# Fitting a minibinder to an Xre-like antitoxin domain

The starting design is a 64-residue minibinder that lays its first and third helices against a helical surface of its target, an antitoxin Xre-like helix-turn-helix domain-containing protein from Gammaproteobacteria. All structures and binding effects described here are computed, and none has been measured.

Target sequence: MSLADIQKISAEKHQSTVGLRTAVTIMERWGASREQMSRILRVSGSTLARAKAGNGTIALDNDQLDRISYVLNIHGTLRLIFDNPDNVYGFLKLPNDNAFFNGRQPLSVMADGSFASLYETFRRIDGLRGAMW

Starting design: MSEKKKEDESAVFEFLFNRILARLLRFARRAGSERLRRFWRSEGGKEHLRKTLKYFVEFVAEVL

This is the structural model for those sequences.
């Protein structure tokens, strides 16, 4: 393993750790419980606490990294759709009659623990950009 | 914005850039599109992605 490889791995771990902390902050603003955040990212409560504390790097697998990226993507998409912070951070807690959500809160659906539910929640929110034309 | 906040913003940008670029390349491969693969591997394609992510970086600053 070269020095350049070590430096790249270190940078990627730093970047993903900051990504994790950012995702946790976003989910807190959405009003997600610790249990919901754990299920969305498939991380332990101790990992959530370490992310918030900001000390050191946190080892994450590809599934967890992808889940983090979708949380960030959902946030960015909501910010593109809505100007009002109450809508940006409140939308996921509103019961939603779309067939996929079936009257449930999108936040509850994405927190069922499966990657598919998180991904499909993103897909429905991303689709709102086209529907608002 | 503090220097720490700008460093965190940059870290999140690089994280998203790498994850999304990887997804776009995987999609192009599964779709069998060499044109899309060349585009996302090119500097022009990457710059297009950076411009698209610029807004997400600005939004992340709100929570950093």
């Amino acid at each position: 393993m070269s020095l350049a490889d070590i430096q790249k791995i270190s940078a990627e771990k730093h970047q993903s750790t900051v990504g994790l902390r950012t995702a946790v902050t976003i989910m807190e603003r959405w009003g997600a419980s610790r249990e919901q955040m754990s299920r969305i990212l498939r991380v332990s409560g101790s990992t959530l606490a370490r992310a918030k504390a900001g000390n050191g790097t946190i080892a994450l697998d590809n599934d967890q990294l992808d889940r983090i990226s979708y949380v960030l993507n959902i946030h960015g998409t909501l910010r593109l759709i809505f100007d009002n912070p109450d809508n940006v951070y409140g939308f996921l807690k509103l019961p939603n009659d779309n067939a996929f959500f079936n009257g449930r809160q999108p936040l509850s659906v994405m927190a069922d623990g499966s990657f598919a539910s998180l991904y499909e929640t993103f897909r429905r929110i991303d689709g709102l950009r086209g529907a608002m034309w | 914005m503090s220097e720490k906040k700008k460093e965190d913003e940059s870290a999140v940008f690089e994280f998203l850039f790498n994850r999304i670029l990887a997804r776009l390349l995987r999609f192009a491969r599964r779709a069998g599109s060499e044109r899309l693969r060349r585009f996302w591997r090119s500097e022009g394609g990457k710059e297009h992605l950076r411009k698209t992510l610029k807004y997400f970086v600005e939004f992340v600053a709100e929570v950093l």

On binder helix 1, Phe15 nestles among the target's Gln15, Ser16, Leu65, Ile68, Ser69 and Leu72, with binder Ala11, Val12 and Leu16 extending the nonpolar face. Binder Asp8 and Arg19 form salt bridges to target Arg21 and Asp66, respectively. On helix 3, Phe56 and Phe59 cover the target's Gly76 and Leu80.

Each mutant alters the working design, meaning the best binder so far, and every substitution is in the binder.

## Mutant 1

What happens with valine in place of Ile20, on helix 1?

Prediction: The substitution is predicted to be tolerated, scoring about level with the start, and is not kept. Ile20 only grazes target Asn73, and the shorter valine has no lasting contact, so there is probably little to lose.

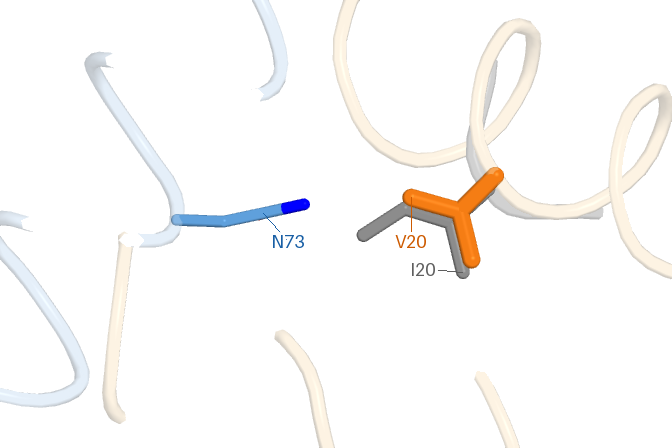
Valine in place of Ile20 near target Asn73, with the old side chain gray, the new one orange and target residues blue. Throughout, dashed lines are the polar contacts of just the one model drawn; some don't hold up in repeat predictions, and the text doesn't count them.

## Mutant 2

How does the binder fare with glycine in place of Ala11, on helix 1?

Prediction: Computed binding goes down sharply, and alanine stays. Its methyl group rests against target Gln15 and Val18, whereas the mutant cannot be placed reliably on the target. Glycine removes that methyl and tends to loosen helices, either of which could contribute.

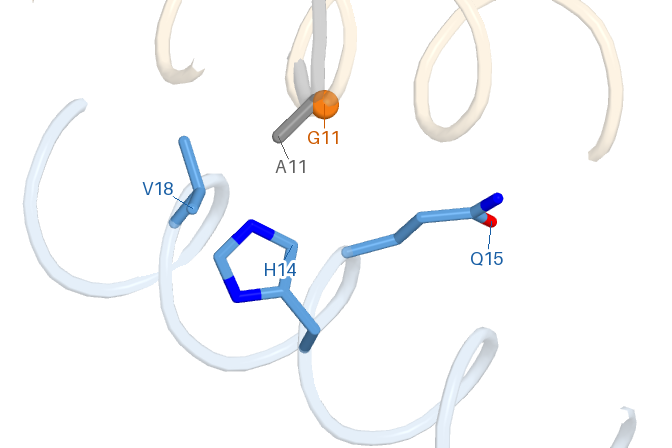
Glycine in place of Ala11, with target His14, Gln15 and Val18.

## Mutant 3

What follows from serine in place of Asp8 together with isoleucine in place of Val63?

Prediction: The pair scores far below the working design and is dropped. On helix 1, Asp8 pairs with target Arg21 and touches Val18; on helix 3, Val63 meets target Ile26. No dependable binding arrangement emerges for the mutant. Serine gives up the charge and isoleucine adds bulk, but their effects cannot be separated.

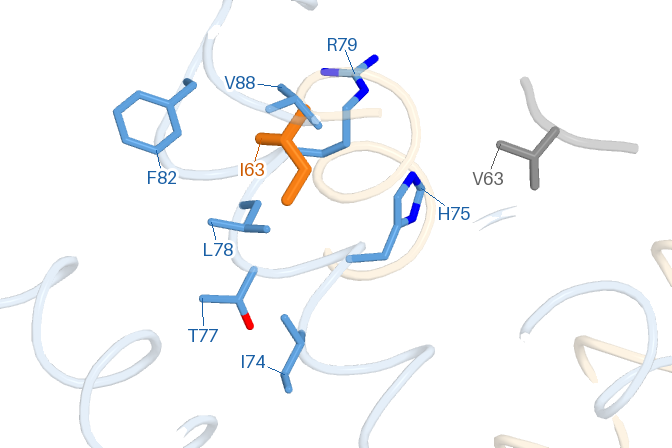
Isoleucine in place of Val63, overlaid on the earlier design's pose, with target residues including His75, Arg79 and Phe82.

## Mutant 4

What is the effect of methionine in place of Phe15, on helix 1?

Prediction: This is expected to reduce affinity greatly, so Phe15 remains. Its ring occupies a site lined partly by target Leu65, Ile68 and Leu72, and with methionine the binder's position becomes uncertain. Since both side chains are hydrophobic, the site seems also to need the ring's breadth and rigidity.

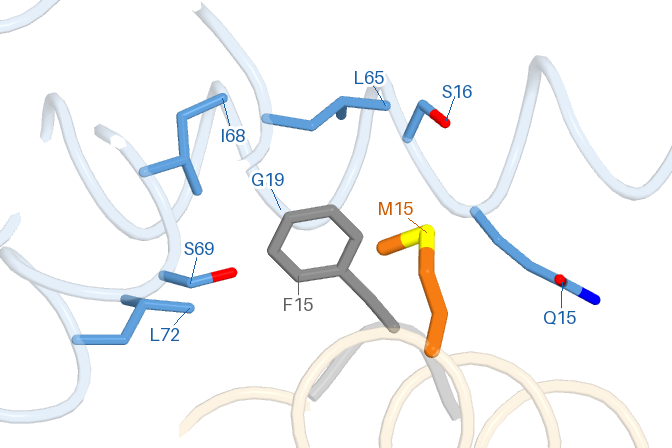
Methionine in place of Phe15, with target residues including Gln15, Leu65, Ile68 and Leu72.

## Mutant 5

How does leucine in place of Val12, on helix 1, compare?

Prediction: The substitution is predicted to be advantageous and enters the working design. Valine touches target Val18, while the longer leucine reaches Thr22. Binder Phe15, Val60 and Val63 gain contacts with target Gly19, Leu72 and Thr25, respectively, although binder Asp8, Phe59 and Glu62 lose some packing. Leucine may seat the binder more snugly, and it also suits a helix better than valine does.

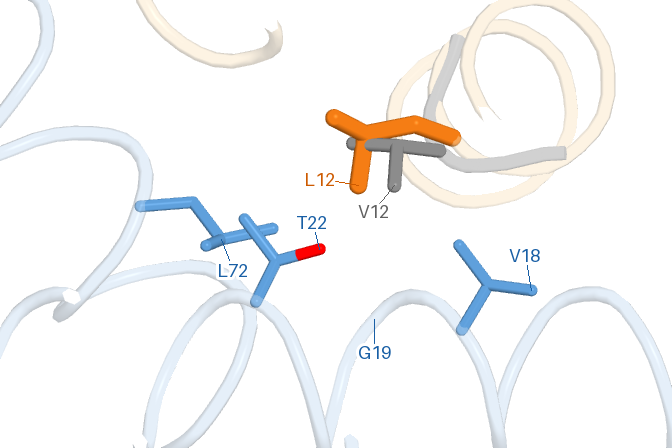
Leucine in place of Val12, with target Val18, Gly19, Thr22 and Leu72.

## Mutant 6

What results from glutamine in place of Arg19 and histidine in place of Arg23, both on helix 1?

Prediction: Computed binding goes down, and neither is kept. Gln19 still touches target Ser69, but trades the salt bridge to Asp66 for a hydrogen bond and loses Asn62 and Leu65. Arg23 hydrogen-bonds to target Ser69 and Tyr70, whereas His23 merely brushes Tyr70. Shorter reach is a plausible cause, at either position or both.

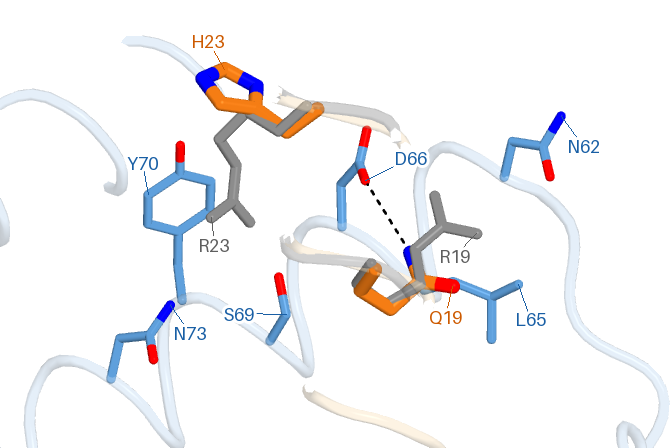
Glutamine in place of Arg19 and histidine in place of Arg23, with target residues including Asp66, Ser69 and Tyr70.

## Mutant 7

What about histidine in place of Phe15, combined with tryptophan in place of Leu64?

Prediction: The combination is predicted to be severely damaging and is set aside. Phe15 fills its largely nonpolar site and Leu64, at the binder's tail, leans on target Thr22; the mutant has no trustworthy placement. Histidine's smaller, polar ring probably suits that site poorly, though the bulky tryptophan may share the blame.

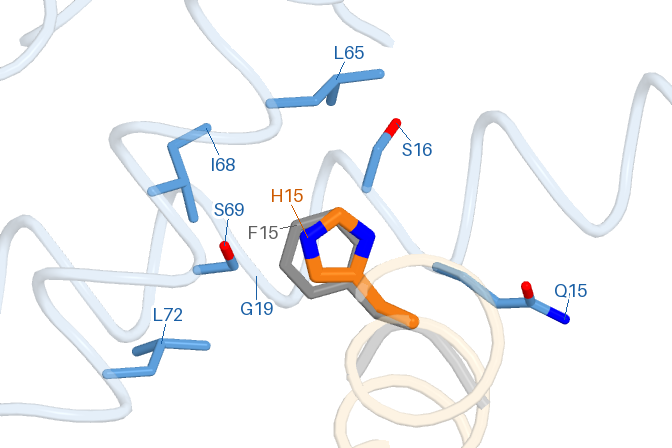
Histidine in place of Phe15, overlaid on the earlier design's pose, with target residues including Leu65, Ile68 and Leu72.

## Mutant 8

How does the binder respond to methionine in place of Arg19 and lysine in place of Phe59?

Prediction: This mutant scores above the working design and replaces it. On helix 1, Met19 gives up arginine's hydrogen bonding to target Asn62 and salt bridge to Asp66, lying instead along Leu65, Asp66 and Ser69. On helix 3, Lys59 still touches target Arg79 but leaves Leu80, which binder Tyr55 now contacts.

The salt bridge is apparently dispensable. Yet lysine brings a positive charge close to target Arg79, normally a cost, so the contacts do not fully explain the gain, and neither substitution can be credited alone.

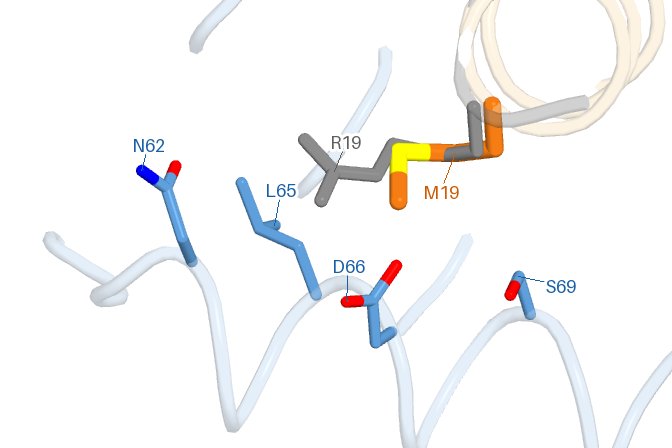
Methionine in place of Arg19, with target Asn62, Leu65, Asp66 and Ser69.

## Mutant 9

What comes of isoleucine in place of Ala11 plus asparagine in place of Leu64?

Prediction: Computed binding goes down steeply, and the working design stands. Ala11 sits against target Gln15 and Val18, and Leu64 against target Thr22, but the mutant's contacts cannot be assigned with confidence. Branched isoleucine may crowd a space that fits alanine, while asparagine makes the tail more polar. Either could be responsible.

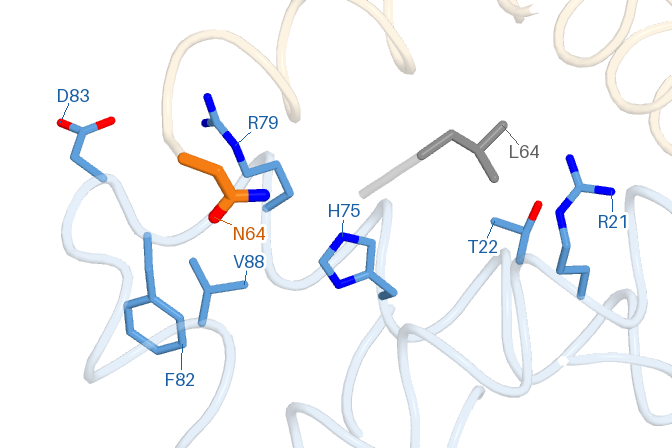
Asparagine in place of Leu64, overlaid on the earlier design's pose, with target residues including Arg21, Thr22 and His75.

## Mutant 10

What does tyrosine in place of Phe56 do on helix 3?

Prediction: It is expected to reduce affinity, and phenylalanine is retained. Phe56 lies over target Asn73, Gly76 and Leu80. Tyrosine keeps Gly76 and hydrogen-bonds to target His75 and the backbone of Leu72, but leaves Asn73 and Leu80. Binder Arg23 gains a hydrogen bond to target Asn73, while binder Tyr55, Val60 and Val63 lose contacts. The new bonds seem not to repay the disturbed packing.

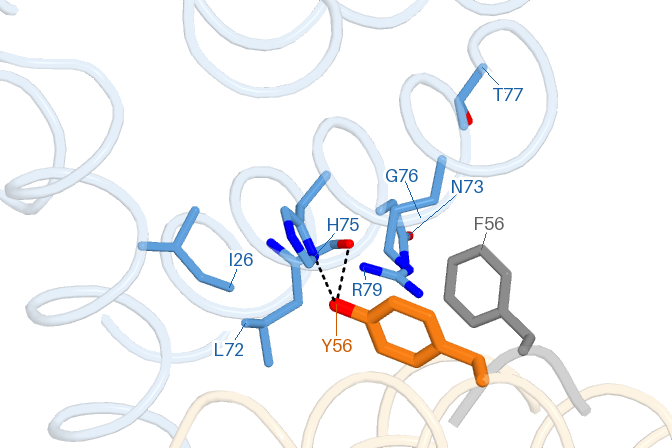
Tyrosine in place of Phe56, with target residues including Leu72, His75 and Gly76.

## Mutant 11

How do phenylalanine in place of Leu12 and isoleucine in place of Leu64 perform together?

Prediction: They score far below the working design and are discarded. Both leucines contact target Thr22, and the mutant finds no convincing position. An aromatic ring may be too large where leucine fits, although the change of branching at the tail cannot be ruled out.

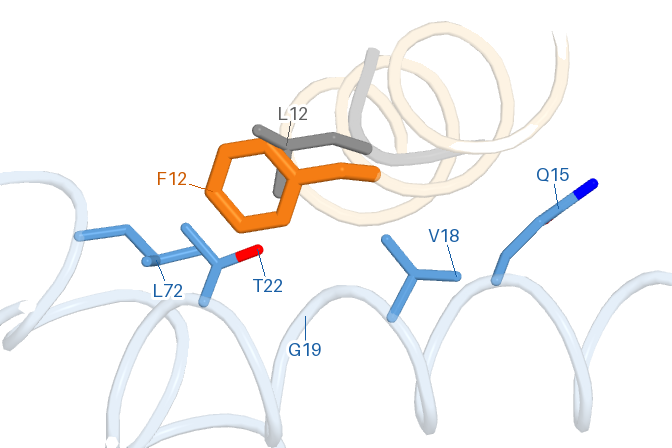
Phenylalanine in place of Leu12, overlaid on the earlier design's pose, with target residues including Val18, Gly19 and Thr22.

## Mutant 12

What happens with asparagine in place of Asp8 and proline in place of Leu16, both on helix 1?

Prediction: The pair is predicted to be highly damaging and is not carried forward. Asp8 supplies the salt bridge to target Arg21, and Leu16 presses against target Ser69 and Leu72; how the mutant would sit is unclear. Proline probably distorts the helix beside binder Phe15, and the lost charge may add to the cost.

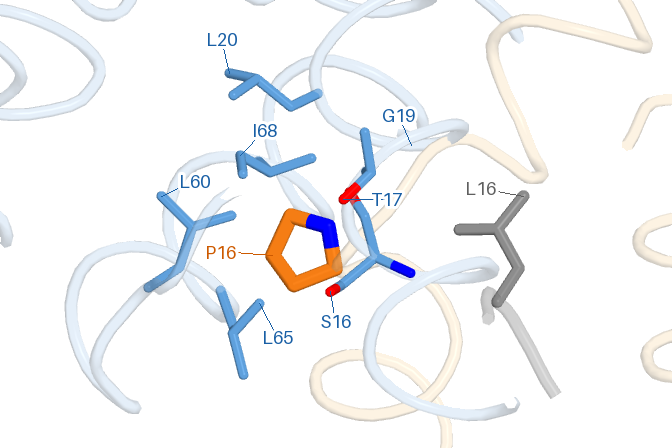
Proline in place of Leu16, overlaid on the earlier design's pose, with target residues including Ser16, Leu65 and Ile68.

## Mutant 13

What is the effect of asparagine in place of Leu16 on its own?

Prediction: A large drop in computed binding leaves the working design unchanged. Where leucine fits against target Ser69 and Leu72, asparagine only skims Leu72 and Asn73. Binder Val63 also loses a backbone hydrogen bond to target Arg29, and binder Leu64 parts from target Thr22. A short polar side chain appears to be a poor partner for the target's nonpolar Leu72.

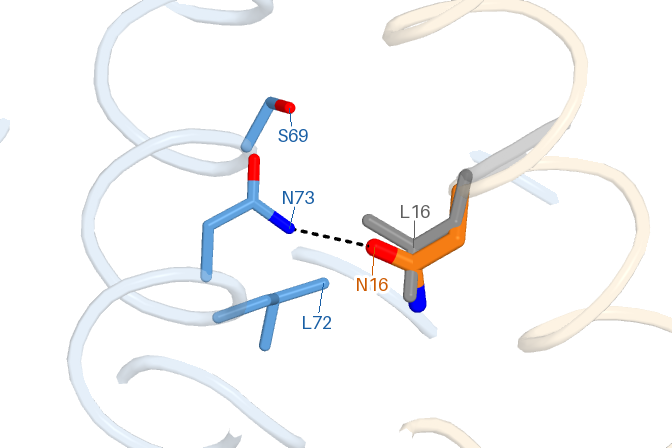
Asparagine in place of Leu16, with target Ser69, Leu72 and Asn73.

## Mutant 14

What follows from methionine in place of Arg23 with serine in place of Phe56?

Prediction: The mutant scores below the working design and is not adopted. Met23 lacks arginine's hydrogen bonds to target Ser69 and Tyr70 and scarcely reaches the latter. Ser56 makes no persistent contact where the ring covered target Asn73, Gly76 and Leu80. Both losses could matter, in unknown proportions.

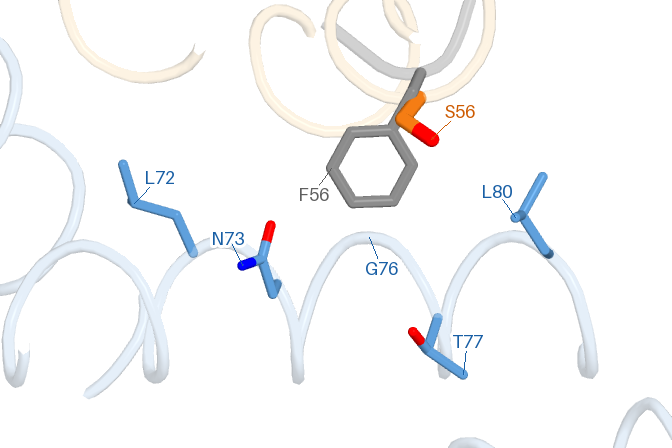
Serine in place of Phe56, with target residues including Asn73, Gly76 and Leu80.

## Mutant 15

How does the binder fare with methionine in place of Leu16 and proline in place of Tyr55?

Prediction: Together they are expected to enhance affinity, and both join the working design. Met16 keeps a nonpolar contact with target Leu72 but not Ser69. Pro55, on helix 3, gives up tyrosine's contact with target Leu80. Binder Lys59 gains a backbone hydrogen bond to target Arg79, binder Val60 shifts from target Leu72 to His75, and binder Val63 loses its backbone bond to target Arg29.

Proline usually strains a helix, so the result is not easily explained. Helix 3 may settle differently, but neither substitution is tested alone.

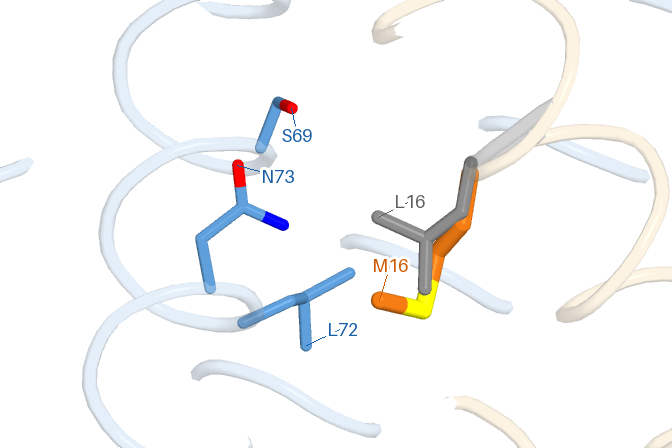
Methionine in place of Leu16, with target Ser69, Leu72 and Asn73.

## Mutant 16

What does alanine in place of Glu47 do on helix 3?

Prediction: Computed binding is essentially unchanged, and Glu47 stays. Neither side chain engages the target steadily, which probably explains the indifference. Binder Val63 loses a contact with target Arg29 at no evident cost.

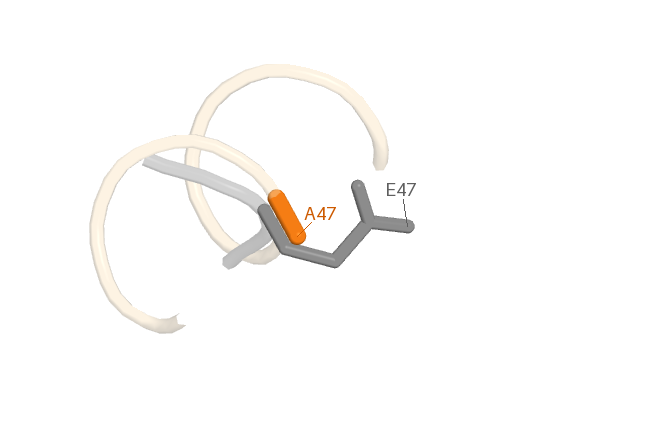
Alanine in place of Glu47, with no target residue near enough to be drawn.

## Mutant 17

How does alanine in place of Ser10, on helix 1, compare?

Prediction: It scores about the same as the working design, which keeps serine. Neither residue holds a contact with the target, and alanine's greater liking for helices brings no visible benefit.

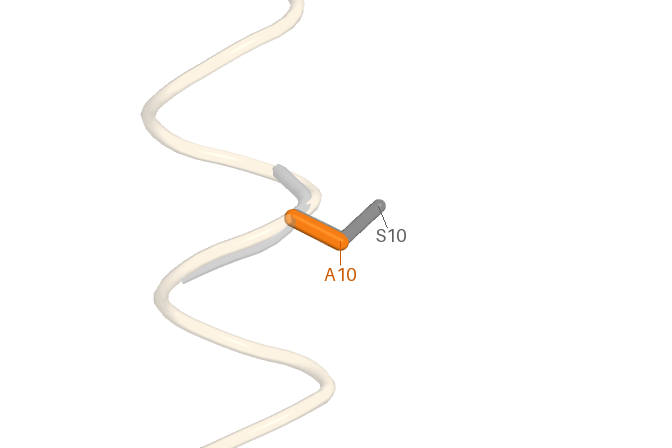
Alanine in place of Ser10, with no target residue close enough to show.

## Mutant 18

What happens with valine in place of Ile20 in the present working design?

Prediction: It is again predicted to be tolerated without gain, and isoleucine remains. The glancing contact with target Asn73 disappears, as does binder Val63's contact with target Arg29. Both seem to contribute little.

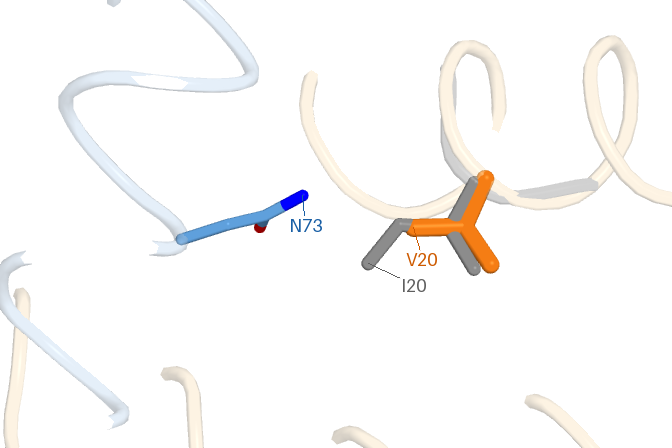
Valine in place of Ile20, with target Asn73.

## The resulting design

The best design overall is mutant 15: MSEKKKEDESALFEFMFNMILARLLRFARRAGSERLRRFWRSEGGKEHLRKTLKPFVEKVAEVL

It carries leucine in place of Val12, methionine in place of both Leu16 and Arg19, proline in place of Tyr55 and lysine in place of Phe59. Its computed binding is far above that of the start, and its interface is predicted with confidence.

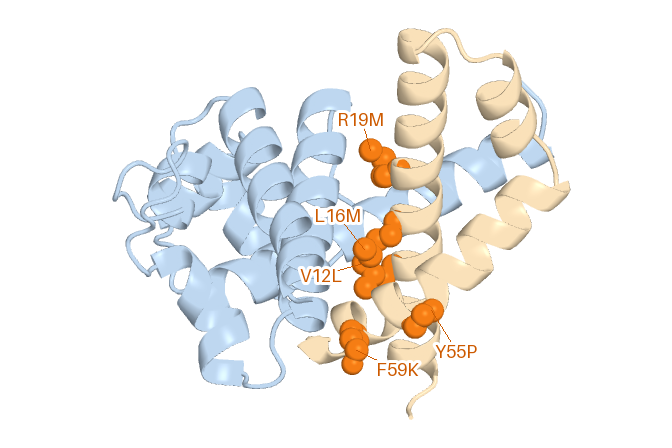
The whole final complex, with the target pale blue, the binder pale orange and side chains that differ from the start as orange spheres.

## What this target wants from a binder

The predictions favor a closely fitted nonpolar face on binder helix 1: small alanine at 11 against target Gln15 and Val18, leucine at 12 reaching target Thr22, phenylalanine at 15 among target Leu65, Ile68 and Leu72, and leucine or methionine at 16 over target Leu72. On helix 3, they favor phenylalanine at 56 across target Gly76 and Leu80.

Around this core, the favored design has Asp8 paired with target Arg21, Arg23 hydrogen-bonded near target Ser69 and Tyr70, Val63 against target Ile26, and Leu64 against target Thr22. These positions are changed only in pairs, so their individual importance is uncertain. Likewise, Met19 is supported only alongside Lys59, and Met16 alongside Pro55. Binder positions 10, 20 and 47 are indifferent to the substitutions tried.

The predictions argue against glycine at 11, methionine at 15, asparagine at 16 and tyrosine at 56. Paired substitutions also caution against extra bulk at 11, an aromatic ring at 12, histidine at 15, proline at 16 and serine at 56. In the core, they favor well-matched nonpolar shape over added hydrogen bonds.